# Designing a nanobody against a DUF4286 family protein

A phenylalanine on a strand marks this site on a DUF4286 family protein from Bacteroidales, where the nanobody also meets a helical surface. Every structure and outcome here comes from computer prediction, not experiment.

Target: MIVYNTTFHIHKDIVDECLEYLKNSYIPKASESGILYSPYLRRILDSRNEEGESFSVQFHTRDIDSLNEWVRKEGGALQQDLIGRYKEKIAGFSTLLEDIELPK

Starting nanobody: QVQLVESGGGSVQAGGSLRLSCAASGVTGSIFNMGWFRQAPGKQREFVAAIVAYTGSLYYADSVKGRFTITRDNAKNTMYLQMDSLKPEDTAVYYCNAYIFDRDGRLWQYWGQGTQVTVSS

A model of the two together, with the target as the first chain:
């Protein structure tokens, strides 16, 4: 199980609008096919400064090849729409996490 | 700074071949995947081929399957696209795309500036 986490830094002028876009458009579209599932949108604490604030959008996916399938078929267009909409006022990077099973 | 530089574009007659290269410089971590996209005038950018460096998996668009071959030289951080049996509809600007980890394990997306491929009848 892989967690696909993207950290977005969002310019202060558009934070509220961008969060609505993430909740109502980006996240539903990103998870529409079921390749990415179990979405979370989280505020990153102590990330606010004069330029903006950072947020985490997380999904689960089965494996690395599933993530790459999503990127090819769906993710590229969604990411282009996001960057086209907000341009230099949004930036981001991803972190890939692998689940480590915990004892019961 | 990571940069992707494409080369190998040019003009060729239908049925000919070209080999594109994409060299990644400034890489401090590992390459997650690399791929090729193309854009013809007035059309949307479309997927051509990719290699998932992490797993070795290869992917091709249906329109190029059997004609194009993607390969990678790990020692040089360079990806190649061998394009055989070229058709006029393959005419486009070809863009290198890559997802590359930095030294802190953050994954970033990069695009090259593009290289023109022109296939004449």
């Amino acid at each position: 199980m892989i967690v696909y986490n993207t950290t977005f830094h969002i310019h202060k002028d558009i934070v509220d609008e961008c969060l609505e876009y993430l909740k109502n458009s980006y996240i539903p579209k990103a998870s529409e096919s079921g390749i990415l599932y179990s979405p979370y949108l989280r505020r990153i604490l102590d990330s606010r400064n004069e330029e903006g604030e950072s947020f985490s959008v997380q999904f689960h996916t089965r494996d690395i090849d599933s993530l790459n399938e999503w990127v090819r078929k769906e993710g590229g267009a969604l990411q282009q729409d996001l960057i086209g909409r907000y341009k230099e006022k949004i930036a981001g990077f991803s972190t890939l996490l692998e689940d480590i099973e915990l004892p019961k | 700074q990571v940069q992707l530089v494409e080369s190998g574009g040019g003009s060729v007659q239908a049925g000919g071949s070209l080999r594109l290269s994409c060299a990644a410089s400034g890489v401090t971590g590992s390459i997650f995947n690399m791929g090729w996209f193309r854009q013809a005038p007035g059309k949307q950018r479309e997927f051509v081929a990719a290699i998932v460096a992490y797993t070795g998996s290869l992917y091709y668009a249906d329109s190029v399957k059997g004609r194009f071959t993607i390969t990678r030289d790990n020692a040089k951080n360079t990806m190649y696209l061998q394009m055989d049996s070229l058709k006029p509809e393959d005419t486009a600007v070809y863009y290198c795309n890559a997802y590359i980890f930095d030294r802190d394990g953050r994954l970033w997306q990069y695009w090259g500036q593009g290289t023109q491929v022109t296939v004449s009848s």

Numbering is sequential along each chain, not an antibody scheme. Each mutant is made from, and compared with, the best so far, called the working design. All mutations are in the nanobody.

## Mutant 1

Q: Trp108 in CDR3 packs against target Phe93. What does W108P do?

A: It ranks far worse, with no reliable binding mode. Proline probably sacrifices aromatic packing and constrains the loop.

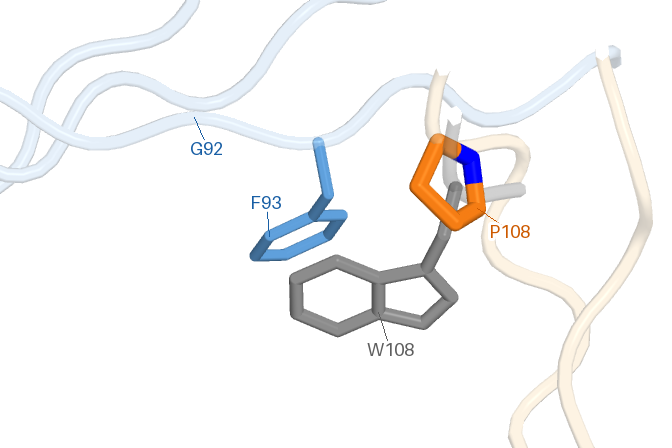
W108P beside target Gly92 and Phe93, with the old side chain gray, the new one orange and target residues blue. Here and below, any dashes link polar atoms that lie close in one sampled model; the text follows the consensus of the predictions, so the two can differ.

## Mutant 2

Q: CDR3's Tyr99 rests on target Val71. How does Y99W fare?

A: Predicted affinity decreases. Tryptophan keeps Val71 and reaches target Tyr4, so the contacts alone don't explain the loss.

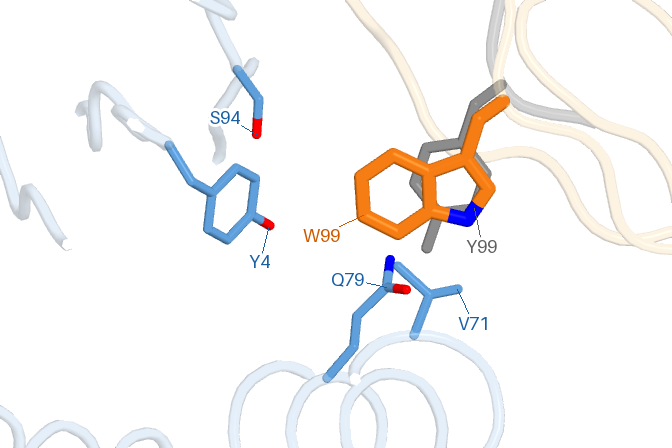
Y99W with target Tyr4, Val71, Gln79 and Ser94.

## Mutant 3

Q: Phe32 in CDR1 touches target Ile64, Leu67, Asn68 and Leu96. What follows from F32A?

A: It is predicted to be very damaging, and the complex becomes uncertain. A methyl group likely cannot cover this mostly hydrophobic patch between helix and strand.

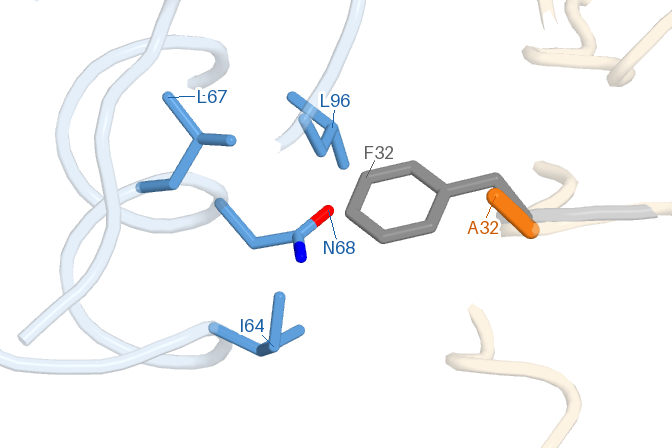
F32A overlaid on the earlier pose, with target Ile64, Leu67, Asn68 and Leu96.

## Mutant 4

Q: How does W108Y affect the position contacting target Phe93?

A: It ranks better and becomes the working design. Tyrosine retains Phe93, while nanobody Gln109 gains a hydrogen bond to target Gln79. The smaller ring may let the loop settle more favorably.

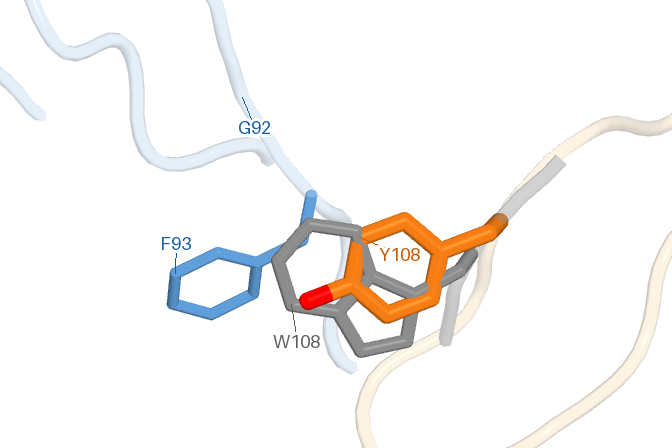
W108Y near target Gly92 and Phe93.

## Mutant 5

Q: F32Y adds a hydroxyl to the ring lying on target Ile64, Leu67, Asn68 and Leu96. What happens?

A: Predicted affinity decreases sharply, and no convincing pose emerges. The hydroxyl may be buried without a hydrogen-bond partner.

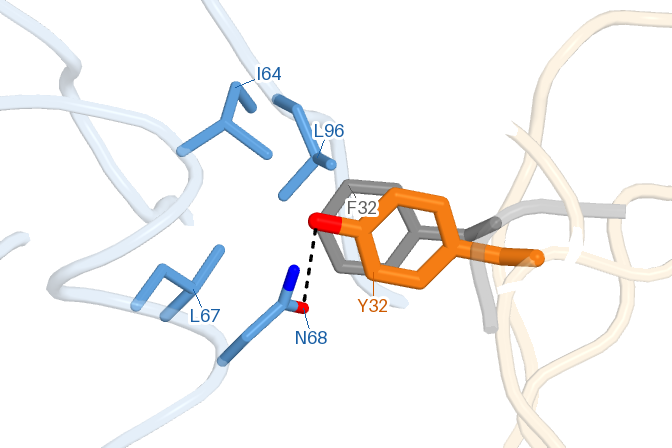
F32Y among target Ile64, Leu67, Asn68 and Leu96.

## Mutant 6

Q: Phe32 covers that same patch, while CDR3's Phe101 and Tyr108 touch target Leu96 and Phe93, respectively. What about F32L, F101M and Y108S together?

A: The trio ranks far worse and cannot be placed confidently. Losing three rings probably removes too much packing, though no single mutation can be blamed.

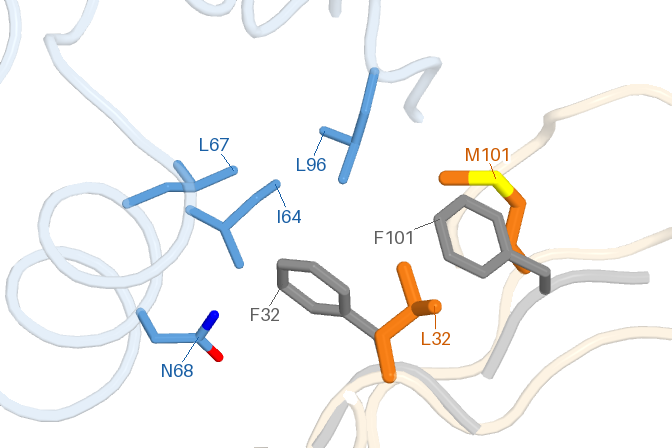
F32L and F101M overlaid on the earlier pose, with target Ile64, Leu67, Asn68 and Leu96.

## Mutant 7

Q: In CDR2, Ala50 grazes target Arg72 and Tyr54 packs against target Ile64; CDR3's Gly105 skims target Ser94 and Thr95. What do A50Q, Y54R and G105N do?

A: Together they are predicted to boost binding, and all are carried forward. Gln50 hydrogen-bonds to Arg72, Arg54 only brushes Ile64, and Asn105 stays peripheral. The new bond may contribute, but this mutant cannot apportion credit.

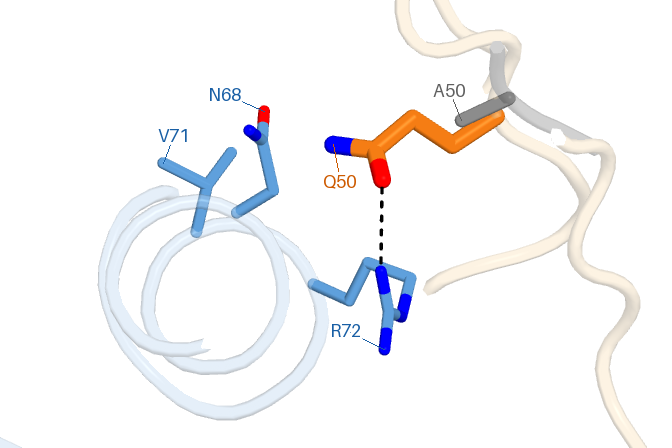
A50Q with target Asn68, Val71 and Arg72.

## Mutant 8

Q: Gln50 now hydrogen-bonds to target Arg72. What does the reversal Q50A show?

A: It ranks worse. Alanine makes no lasting target contact, supporting a contribution from glutamine, whose amide can accept a hydrogen bond from arginine.

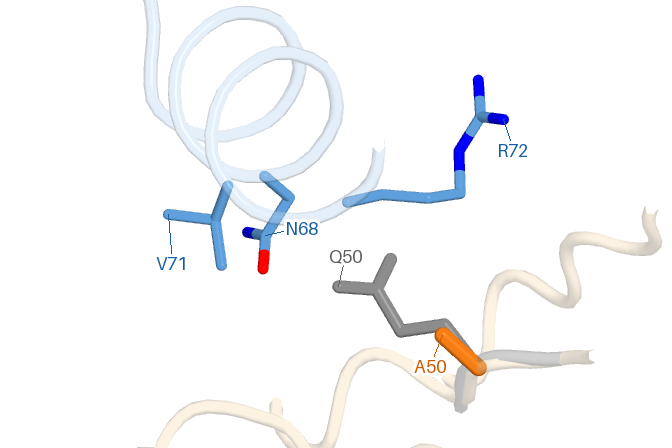
Q50A with target Asn68, Val71 and Arg72.

## Mutant 9

Q: CDR3's Leu107 packs against target Ser94, and their backbones share a hydrogen bond. How does L107P fare?

A: It is computed to be highly unfavorable, leaving the pose unresolved. Proline lacks a backbone NH and likely disrupts pairing with the strand.

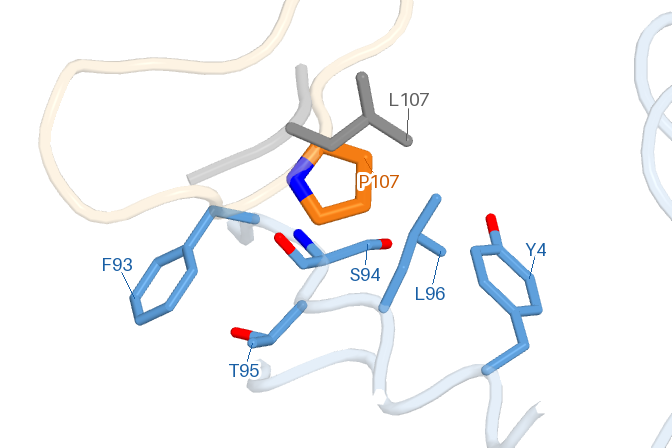
L107P overlaid on the earlier pose, with target Tyr4 and Phe93 through Leu96.

## Mutant 10

Q: Arg106 in CDR3 lies against target Phe93. What is the effect of R106I?

A: Predicted affinity decreases greatly. Isoleucine still touches Phe93, so contact alone is no explanation. Arginine's reach or a cation–π interaction may matter.

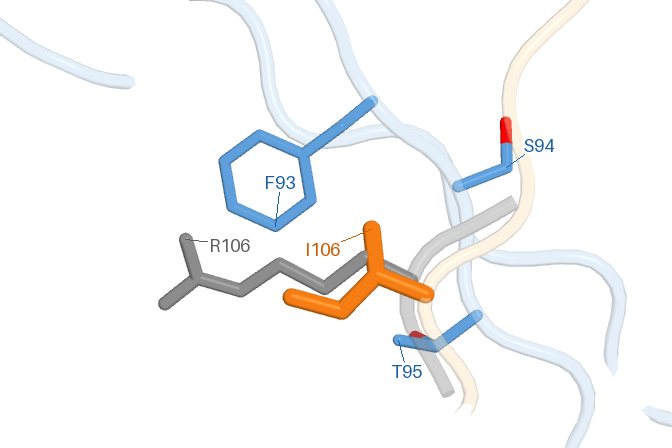
R106I beside target Phe93, Ser94 and Thr95.

## Mutant 11

Q: What does F32W do at the patch formed by target Ile64, Leu67, Asn68 and Leu96?

A: It is predicted to be tolerated, ranking about level, so Phe32 stays. Tryptophan trades Ile64 for target Val71, and nanobody Val52 loses target Asn68. A large, mostly nonpolar ring apparently suffices.

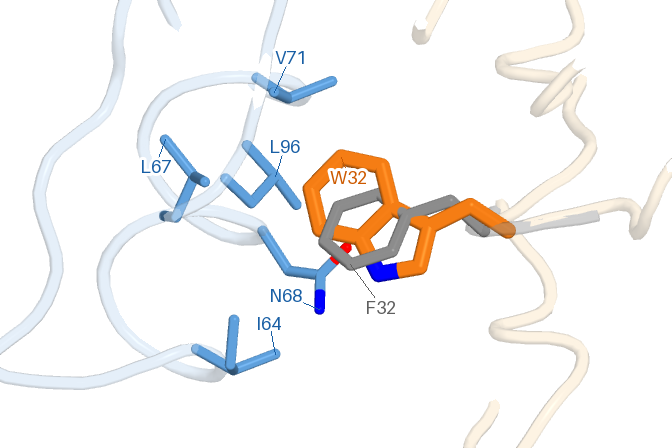
F32W with target Ile64, Leu67, Asn68, Val71 and Leu96.

## Mutant 12

Q: CDR2's Tyr59 contacts target Arg72, while Phe101 and Arg106 meet target Leu96 and Phe93. How do Y59F, F101G and R106S fare together?

A: They rank far worse, yielding no dependable pose. Lost strand packing is a plausible cause, but their effects cannot be separated.

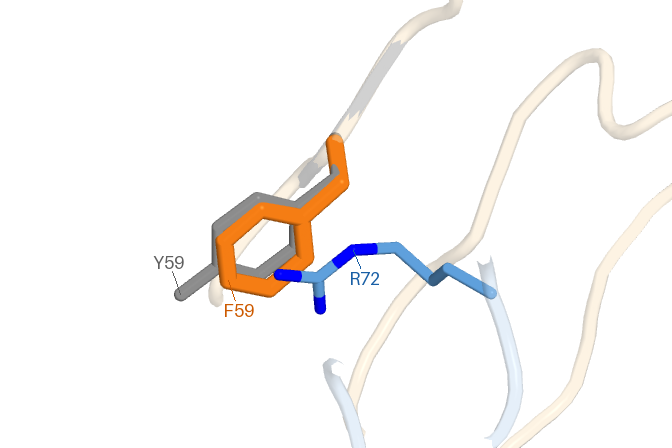
Y59F overlaid on the earlier pose, with target Arg72.

## Mutant 13

Q: In CDR3, Asn97 has no stable contact, Tyr99 touches target Val71, and Tyr108 touches target Phe93. What about N97R, Y99L and Y108S?

A: The combination is predicted to diminish binding severely. Leu99 keeps Val71, but Arg97 only grazes target Val71 and Arg72, and Ser108 scarcely reaches target Gly92 and Phe93. Lost packing or charge repulsion could each contribute.

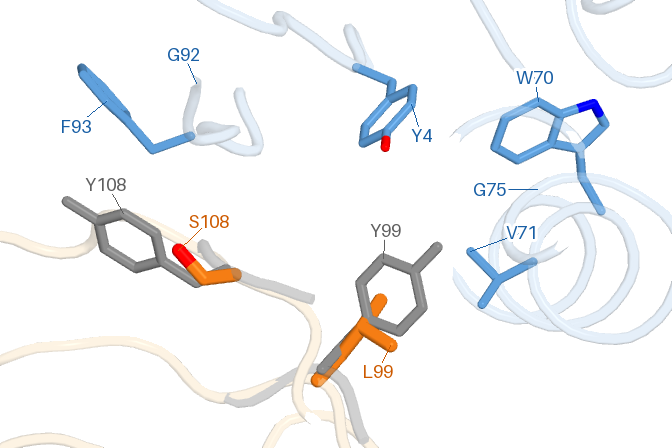
Y99L and Y108S with target Tyr4, Trp70, Val71, Gly75, Gly92 and Phe93.

## Mutant 14

Q: Val52 in CDR2 packs against target Asn68. What does V52I change?

A: Predicted affinity increases, and Ile52 joins the working design. It keeps Asn68, while nanobody Tyr99 gains a hydrogen bond to target Gln79. The extra carbon may subtly adjust how the nanobody sits.

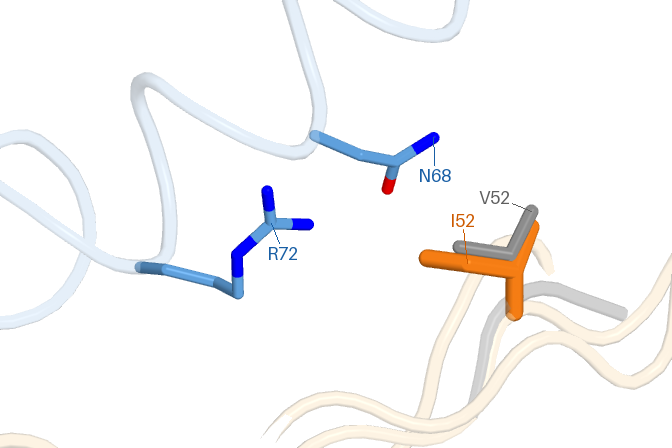
V52I near target Asn68 and Arg72.

## Mutant 15

Q: With Ile52 in place, how does R106I fare against target Phe93?

A: It again ranks far worse. The Phe93 contact persists, suggesting that a hydrophobic group alone cannot replace arginine.

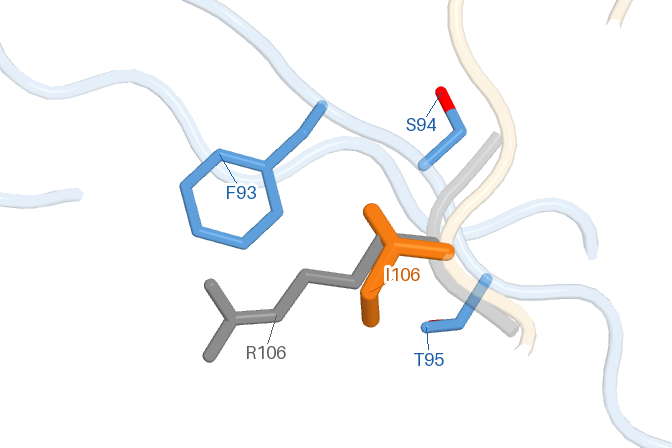
R106I with target Phe93, Ser94 and Thr95.

## Mutant 16

Q: CDR3's Gln109 hydrogen-bonds to target Gln79. What follows from Q109I?

A: It is predicted to be advantageous and is kept. Isoleucine packs against Gln79, and framework Phe37 of the nanobody gains contact with target Gly76. Close packing on this helix may outweigh the lost hydrogen bond.

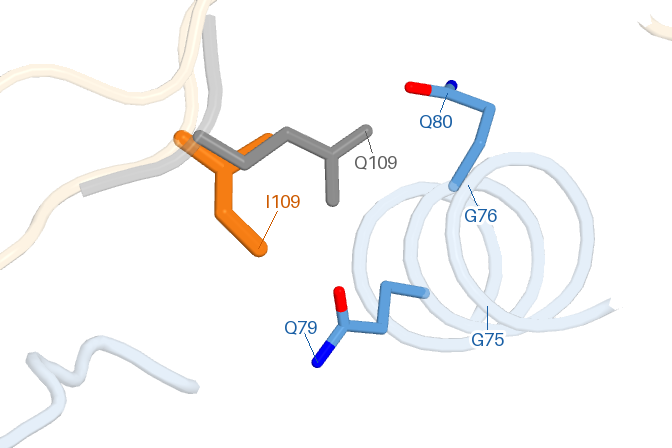
Q109I with target Gly75, Gly76, Gln79 and Gln80.

## Mutant 17

Q: Tyr59 lies along target Arg72. What does Y59G do?

A: It is computed to be strongly unfavorable. Glycine holds no lasting contact, probably depriving Arg72 of an aromatic surface.

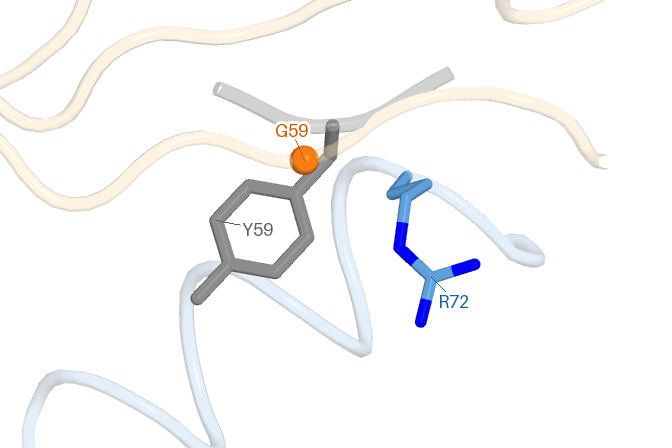
Y59G beside target Arg72.

## Mutant 18

Q: What happens when R106V replaces the arginine on target Phe93?

A: It ranks worse, although valine retains the contact. Like isoleucine, it lacks arginine's length and charge, either of which may matter.

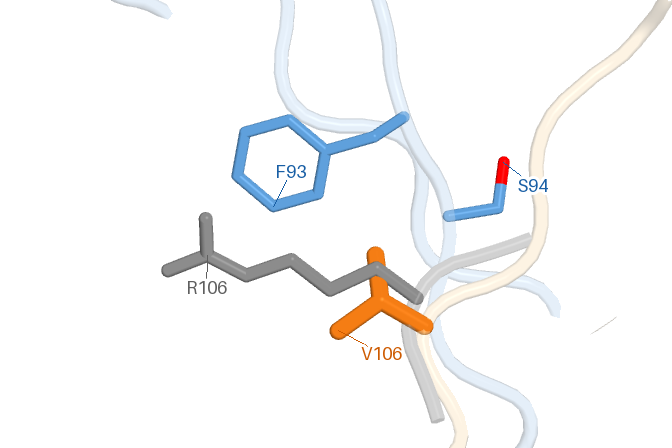
R106V near target Phe93 and Ser94.

## Mutant 19

Q: Leu107 packs against target Ser94 and Leu96, with a backbone bond to Ser94. How does L107Y fare?

A: Predicted affinity decreases steeply. Tyrosine keeps those contacts and adds target Tyr4, but nanobody Phe32 loses target Leu67 and Leu96. The larger ring seems to displace Phe32.

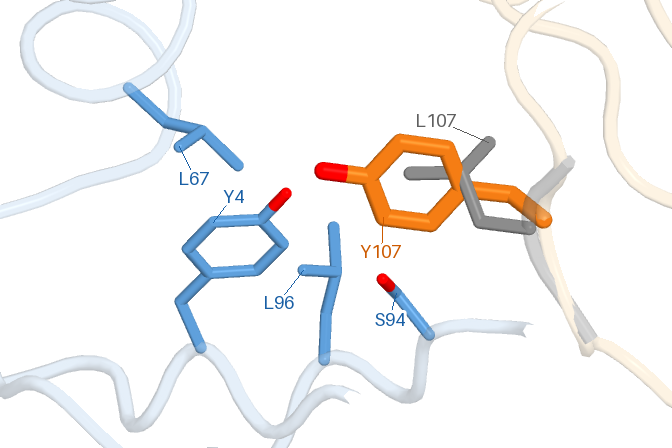
L107Y with target Tyr4, Leu67, Ser94 and Leu96.

## The resulting design

Mutant 16 is the overall best, carrying A50Q, V52I, Y54R, G105N, W108Y and Q109I. It ranks far better than the start, with a confidently predicted interface in which nanobody Arg54 forms a salt bridge with target Asp65.

Final nanobody: QVQLVESGGGSVQAGGSLRLSCAASGVTGSIFNMGWFRQAPGKQREFVAQIIARTGSLYYADSVKGRFTITRDNAKNTMYLQMDSLKPEDTAVYYCNAYIFDRDNRLYIYWGQGTQVTVSS

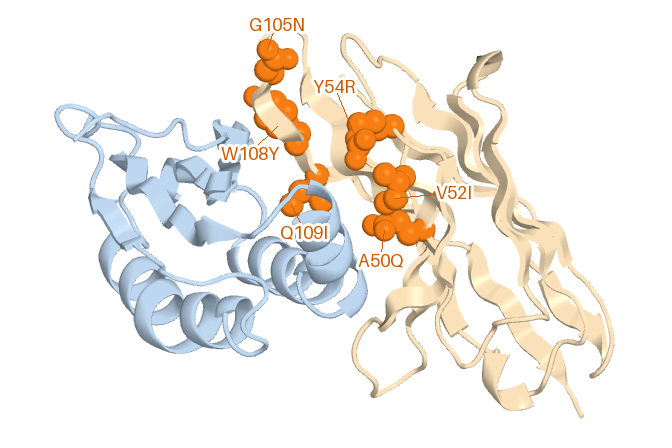
The final complex, target pale blue and nanobody pale orange, with side chains differing from the start as orange spheres.

## What this target wants

The predictions favor phenylalanine or tryptophan at nanobody position 32, over the patch around target Leu67 and Leu96. Along the target strand, they favor Arg106 and Tyr108 against Phe93, with Leu107 pairing its backbone with Ser94. On the helical surface, they favor Gln50's amide and Tyr59's ring at target Arg72, Tyr99 at target Val71, and isoleucines at 52 and 109 against target Asn68 and Gln79.

They disfavor alanine or tyrosine at 32, proline at 107 or 108, short branched side chains at 106, and stripping the side chains at 50 or 59. Larger residues at 99 and 107 also rank worse, even while reaching more of the target.